Fitting a minibinder to a Vibrio ChrR cupin-like domain protein

This site on a ChrR cupin-like domain protein from Vibrio poses a problem of mixed chemistry. Its strands and helices present greasy side chains, while its loops offer charges, hydroxyls and aromatic rings. A binder, here one of 65 residues, has to compete with water for both kinds of surface. The structures and binding effects below, however plausible, are computed rather than measured.

Target sequence: MRDVIFKQNLLNDVNQISWSPMNTDGRLGVNICEIFNDISFGEHGSRLAILNYEPGALVPKHLHTGYEMIFMLDGELFDDYGTYSKGDLVAYQPNSEHSLSTRSGCTFLVLWEKPAISIQGDA

Starting binder, the first working design: MSALELFVYFGARKDFDRAREEARRIRREHPERRRLLLGLAVIAYLASGADPESEREFEAIIRER

Folding the sequences together gives this model.
């Protein structure tokens, strides 16, 4: 059995992905297609997913507890450090923080080594 | 530099031989995290332009006995 389920479809047809809303931690306009979530590690579990940001989407500031890698599949993504577009590979170090946004929308593959923690207080 | 930082560095330069060396280092340093290596392999495979040989080599690293 292959460990990489989406390789052929990701390069050729991202529009056939089945999305679920990801409206947690203050996210606006974010949808997810989860490939795996290693829940057996709890707060230390890694996760691989495809994210879609609708036009105008916003993800509030959060803290990376591990490495996070993003590979851009379509559109444009802004964070505190730059702008990324199709074909860009981006990595974030543990203990780094950022907010994310897009104007026109985007789609990207994301790997979380460990979960991110929202910094915007909701208490 | 961490193995993950080196993996990204070599992957961006299309030096997939060295990126695979760093993936093996990650496997040694984090043997419990096979799904992490799967994610890295998927990213490297896509960044390589979906090269079939790269796919086989990363699958071998993930499935080491």
């Amino acid at each position: 059995m292959r460990d990489v389920i989406f390789k052929q479809n990701l390069l050729n047809d991202v529009n056939q992905i089945s999305w679920s809303p990801m409206n947690t931690d203050g996210r606006l306009g974010v949808n997810i297609c989860e490939i795996f979530n290693d829940i057996s590690f709890g707060e230390h579990g890694s996760r691989l997913a495809i994210l879609n940001y609708e036009p105008g989407a916003l993800v509030p500031k959060h803290l990376h507890t591990g490495y996070e890698m993003i590979f851009m599949l379509d559109g444009e993504l802004f964070d505190d450090y730059g702008t990324y577009s199709k074909g860009d590979l981006v990595a974030y170090q543990p203990n780094s923080e950022h907010s994310l946004s897009t104007r026109s929308g985007c789609t990207f593959l994301v790997l979380w080594e460990k979960p991110a923690i929202s910094i915007q207080g909701d208490a | 530099m961490s193995a993950l930082e080196l993996f990204v560095y070599f992957g961006a330069r299309k030096d997939f031989d060295r990126a695979r060396e760093e993936a093996r280092r990650i496997r040694r340093e984090h043997p419990e995290r096979r799904r992490l290596l799967l994610g890295l392999a998927v990213i490297a495979y896509l960044a390589s332009g979906a090269d079939p040989e790269s796919e086989r080599e990363f699958e071998a690293i993930i499935r080491e006995r």

Q: Binder F7, in helix 1, rests on target M69, and binder R35, in a loop, lies against target F36 and D38. Does F7Y/R35Q give better affinity than the starting design has?

A: Yes, predicted affinity is better, and this mutant becomes the working design. Q35 keeps the same neighbours, while Y7 makes no lasting contact. Binder S2 now meets target Y67, and binder L36 leaves target L111. These contacts do not readily explain the gain.

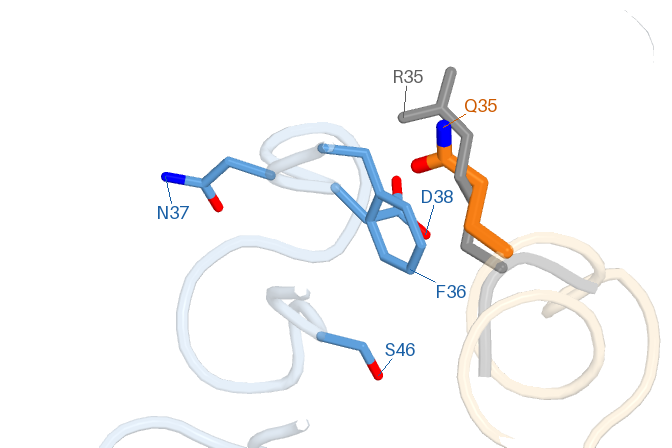
R35Q near target F36, N37, D38 and S46, with the old side chain gray, the new one orange and target residues blue. Here and below, any dashes link polar atoms that lie close in one sampled model; the text follows the consensus of the predictions, so the two can differ.

Q: Binder Q35 sits against target F36 and D38. Is the design a worse binder after Q35R?

A: No, it is predicted to bind better, and the substitution is kept. Arginine retains both contacts and adds a salt bridge to target D38, the likely source of the gain. The working design now differs from the start only by F7Y, which suggests that tyrosine supplied the earlier improvement.

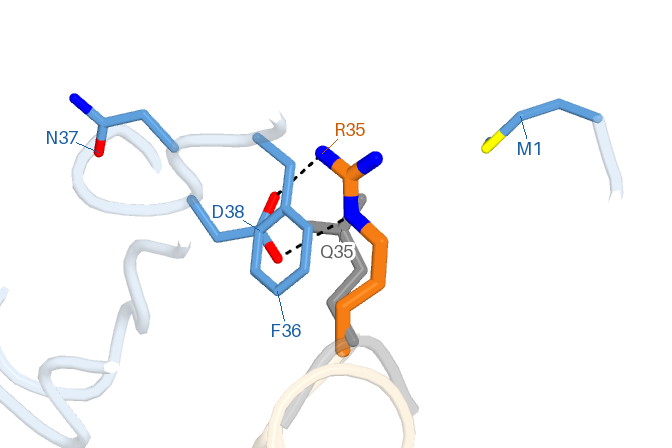
Q35R beside target F36, N37 and D38.

Q: Binder S2 hydrogen-bonds to target Y67, binder L4 touches target Y67 and E113, and binder I43, in helix 3, meets target L109 and L111. Does S2F/L4F/I43F leave affinity intact?

A: No, computed affinity drops sharply, and the working design stands. F2 only grazes the target, F4 keeps its partners, and F43 presses on a broad patch including target L48, M69, F71 and L89. Binder V42 loses target L48. Crowding at 43 or the lost hydrogen bond could be responsible, but the effects cannot be separated.

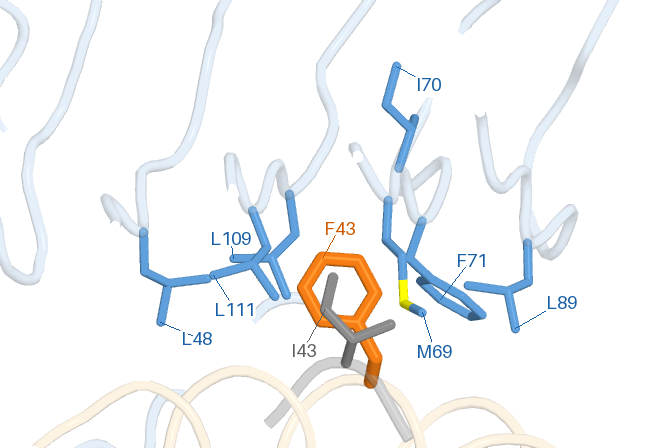
I43F among target L48, M69, F71, L89, L109 and L111.

Q: Binder loop residue R33 hydrogen-bonds to target S46 and the backbone of target H44 and E113, and forms a salt bridge with that glutamate. Does R33D give better affinity than the working design has?

A: No, predicted affinity is far poorer, and the mutant is dropped. No reliable bound arrangement emerges. Aspartate is short and cannot donate those hydrogen bonds, and its charge probably repels target E113.

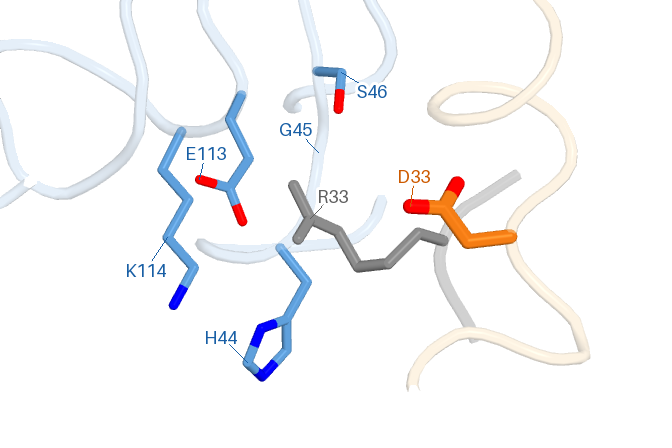
R33D, with the mutant laid onto the earlier design's pose, near target H44, S46, E113 and K114.

Q: Binder L38, in helix 3, leans on target D3. Is the design a worse binder after L38K?

A: No, it is expected to bind about the same, so the working design is unchanged. Lysine forms a salt bridge with target D3, but the attraction may only repay the cost of drawing both charges away from water.

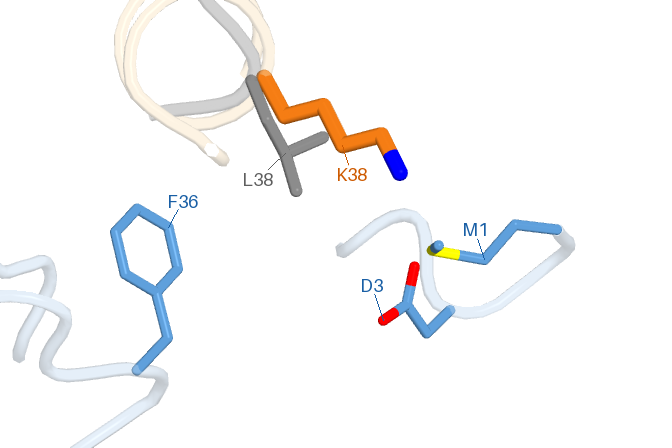
L38K near target M1, D3 and F36.

Q: Binder E5, in helix 1, lies against target Y67 and hydrogen-bonds to it. Does E5M leave affinity intact?

A: Yes, modelled affinity is about the same, and the working design keeps E5. Methionine touches target Y67, M69 and A91, so added nonpolar contact plausibly offsets the missing hydrogen bond.

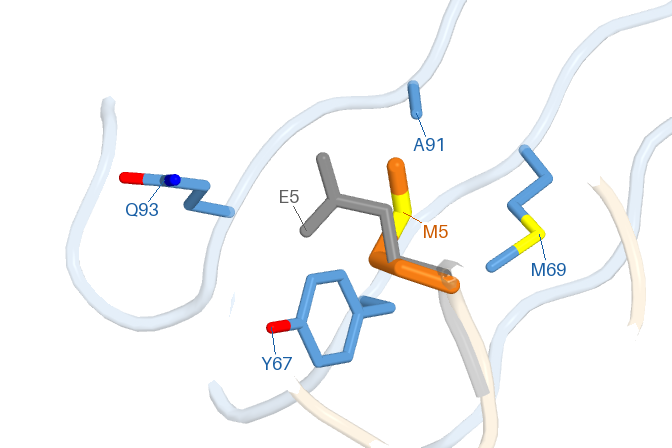
E5M beside target Y67, M69, A91 and Q93.

Q: Binder S2 hydrogen-bonds to target Y67, and binder L40, in helix 3, covers target M69 and L111. Does S2M/L40K improve affinity?

A: No, computed affinity is much poorer, and neither substitution is kept. The mutant cannot be placed on the target with confidence. Burying a charge against greasy strand residues is a likely cause, although S2M may contribute.

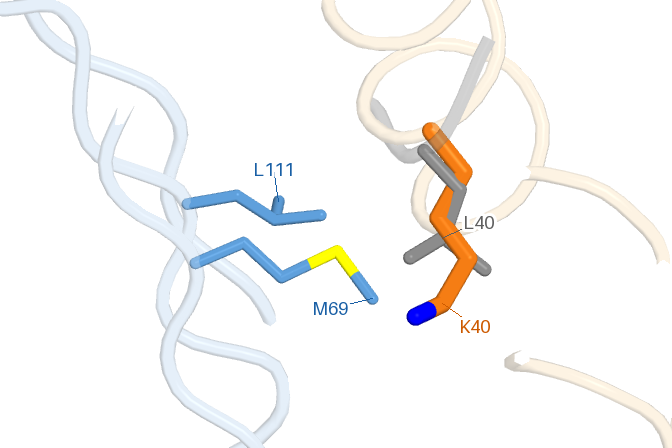
L40K with target M69 and L111.

Q: Binder R33 bonds to target H44, S46 and E113, binder R35 pairs with target D38, and binder E55, in helix 4, brushes target I5. Is the design a worse binder after R33K/R35V/E55T?

A: Yes, it is predicted to bind far worse, and the working design stands. K33 only skims target D38 and F41, V35 touches target F36, D38, S46 and R47, and T55 has no stable partner. Losing both arginines' polar bonds probably matters most. Lysine keeps the charge but lacks arginine's broad fan of hydrogen-bond donors.

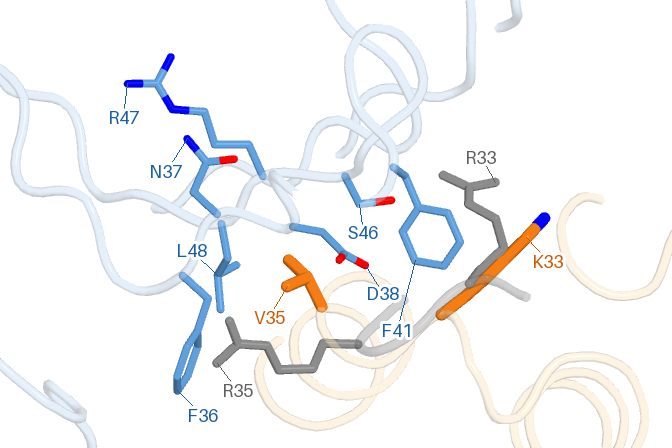
R35V and R33K near target F36, D38, F41, S46 and R47.

Q: Binder A12, in helix 1, just reaches target L89, and binder L36, in helix 3, rests on target E113. Does A12T/L36F leave affinity intact?

A: No, predicted affinity falls steeply, and the mutant is set aside. T12 still only grazes target L89, while F36 spreads over target S46, L111, W112 and E113. Binder S2, L4 and R33 lose interactions with target Y67, E113 and H44, respectively. The ring may wedge these neighbours away, though neither substitution is tested alone.

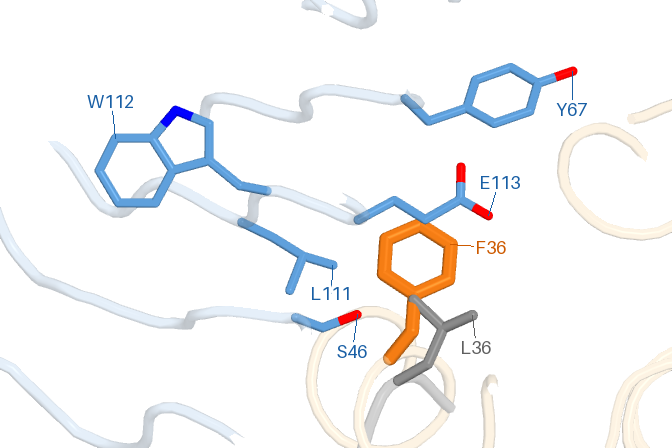
L36F among target S46, Y67, L111, W112 and E113.

Q: Binder E5 bonds to target Y67, binder loop residue R34 lies on target F41, and binder L40 covers target M69 and L111. Does E5R/R34K/L40N give better affinity?

A: No, modelled affinity is far poorer, and nothing is carried forward. The binder finds no convincing placement. As with the mutant containing L40K, a polar group replaces leucine over a greasy patch, which casts suspicion on position 40 without isolating it.

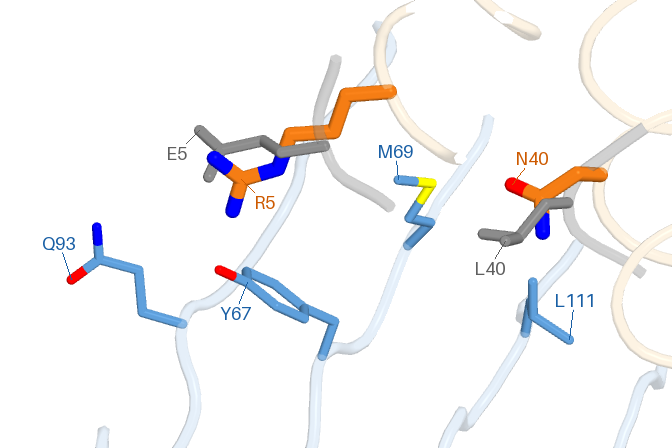
E5R and L40N with target Y67, M69, Q93 and L111.

Q: Binder G39, in helix 3, lightly touches target F36, L48 and L111. Is the design a worse binder after G39V?

A: Yes, it is expected to bind much worse, so glycine stays. No dependable complex is found. The helix probably passes so close to the target here that a branched side chain has no room.

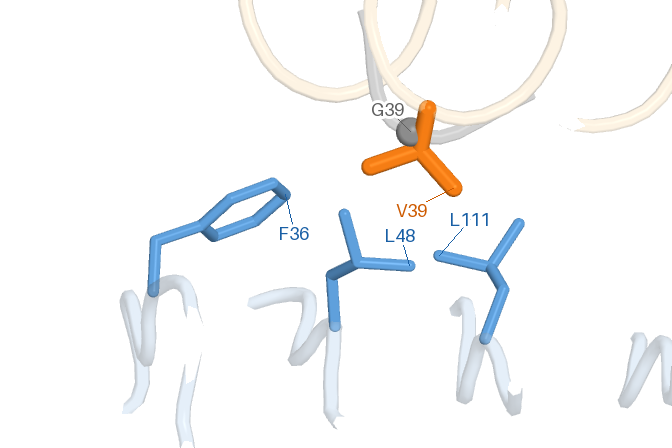
G39V facing target F36, L48 and L111.

Q: Binder L38 contacts target D3, binder V42 in helix 3 contacts target L48, and binder P52 in helix 4 has no regular partner. Does L38K/V42I/P52A leave affinity intact?

A: No, predicted affinity actually increases, and all three substitutions enter the working design. K38 merely brushes target D3, I42 reaches target F6, and A52 makes no lasting contact. Binder Y45 also settles on target L11. Since L38K alone is neutral, the gain may come from isoleucine's extra reach or from alanine steadying helix 4.

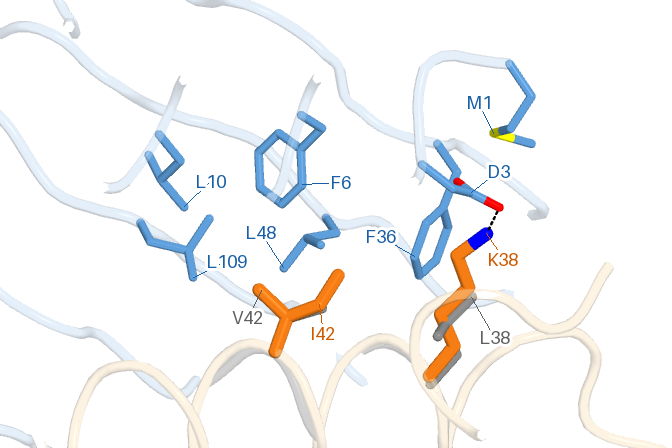
V42I and L38K near target D3, F6, L10, F36 and L48.

Q: Binder R35 pairs with target D38, binder K38 grazes target D3, and binder Y45, in helix 3, rests on target L11. Does R35A/K38N/Y45F give better affinity than the new working design has?

A: No, computed affinity is poorer, and the mutant is dropped. A35 still touches target F36 and D38 but forms no salt bridge, and N38 and F45 hold no steady contacts. Binder R33 also loses its salt bridge to target E113. Weaker charge pairing is one plausible cause.

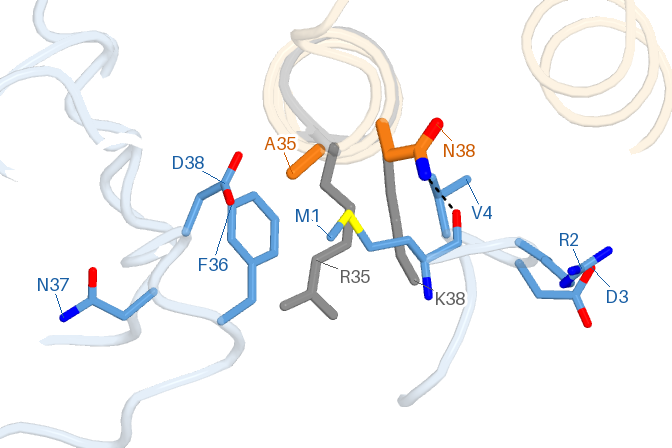
R35A and K38N near target D3, F36, N37 and D38.

Q: Binder E5 bonds to target Y67, and binder R34 lies on target F41. Is the design a worse binder after E5Y/R34F?

A: No, it is predicted to bind about the same, and the working design stands. Y5 meets target Y67 and A91, while F34 finds no stable partner. Binder S2 loses its hydrogen bond, binder R33 its salt bridge and binder Y45 its contact with target L11. New packing, including binder L36 on target S46 and L111, may compensate.

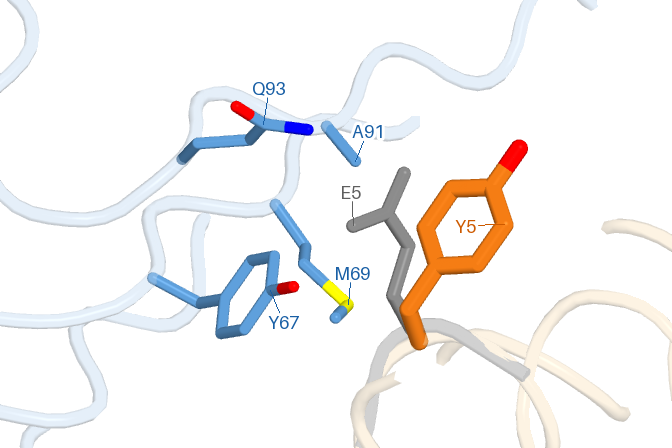
E5Y beside target Y67, M69, A91 and Q93.

Q: Binder R35 lies against target F36 and forms a salt bridge with target D38. Does R35A alone leave affinity intact?

A: No, modelled affinity drops, so arginine stays. Alanine touches both residues but gives up the salt bridge, and binder Y45 slips off target L11. Glutamine also trails arginine here, which suggests that charge adds something that contact alone does not.

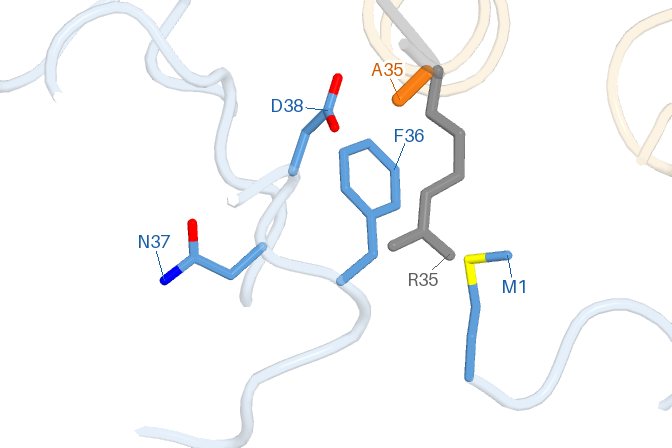
R35A beside target F36, N37 and D38.

Q: Binder V8, in helix 1, nestles against target M69 and L89. Does V8F give better affinity?

A: No, predicted affinity is far poorer, and valine is retained. F8 has the same partners, but the binder shifts, and its S2 and L4 come away from target Y67. The ring seems too large to fit without displacing the helix.

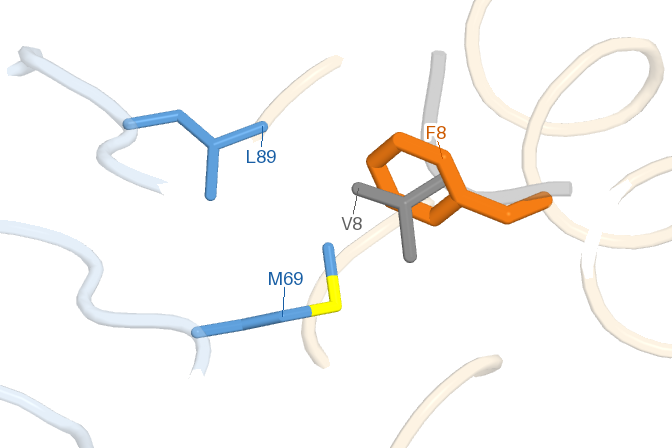
V8F against target M69 and L89.

Q: Binder R33 bonds to target H44, S46 and E113, and binder I42 touches target F6. Is the design a worse binder after R33I/I42V?

A: Yes, it is expected to bind worse, and neither substitution is kept. I33 touches target Y67 instead, and V42 meets target V4 and L48. The missing hydrogen bonds are a likely cause, consistent with the other replacements of R33, although reversing V42I may also cost something.

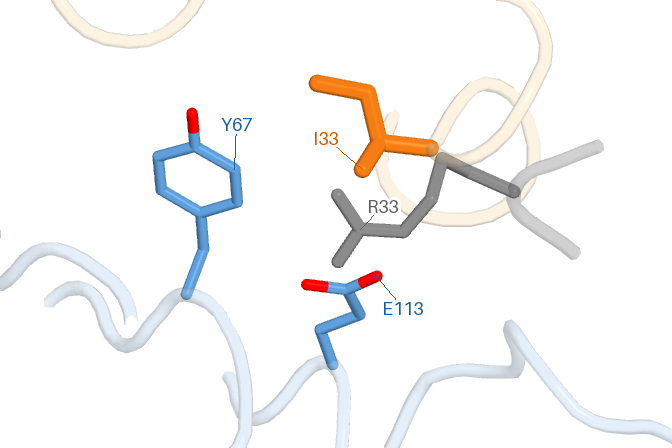
R33I, with the old binder laid onto the new pose, near target Y67 and E113.

The best design overall carries F7Y/L38K/V42I/P52A and is predicted to bind far better than the start, with a confidently modelled interface.

Final sequence: MSALELYVYFGARKDFDRAREEARRIRREHPERRRLLKGLAIIAYLASGADAESEREFEAIIRER

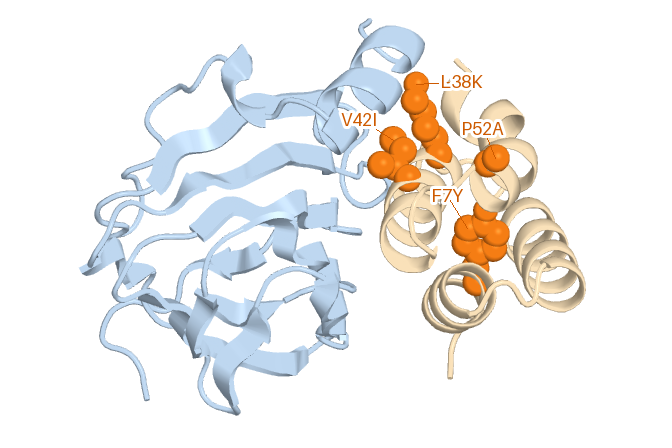
The whole final complex, with the target pale blue, the binder pale orange and side chains that differ from the start as orange spheres.

For this target, the predictions favor a closely fitted nonpolar core. Binder V8, L40 and I43 cover the strand patch of target M69, L89 and L111, while binder I42, Y45 and L46 cover target F6, L10, L11 and F71. Valine at binder position 8 and glycine at 39 are preferred to the larger residues tried. Phenylalanine at 36 or 43 and polar residues at 40 also look best avoided, although that evidence comes from combined substitutions.

Beside the core, the predictions favor two binder arginines: R33 to hydrogen-bond with target H44, S46 and E113, and R35 to pair with target D38. Binder S2, L4 and E5 gather around target Y67, and tyrosine is preferred at binder position 7 for reasons the contacts leave open. Binder positions 5, 34 and 38 tolerate some variety. Extra contact brings no predicted benefit when it displaces the fit around it.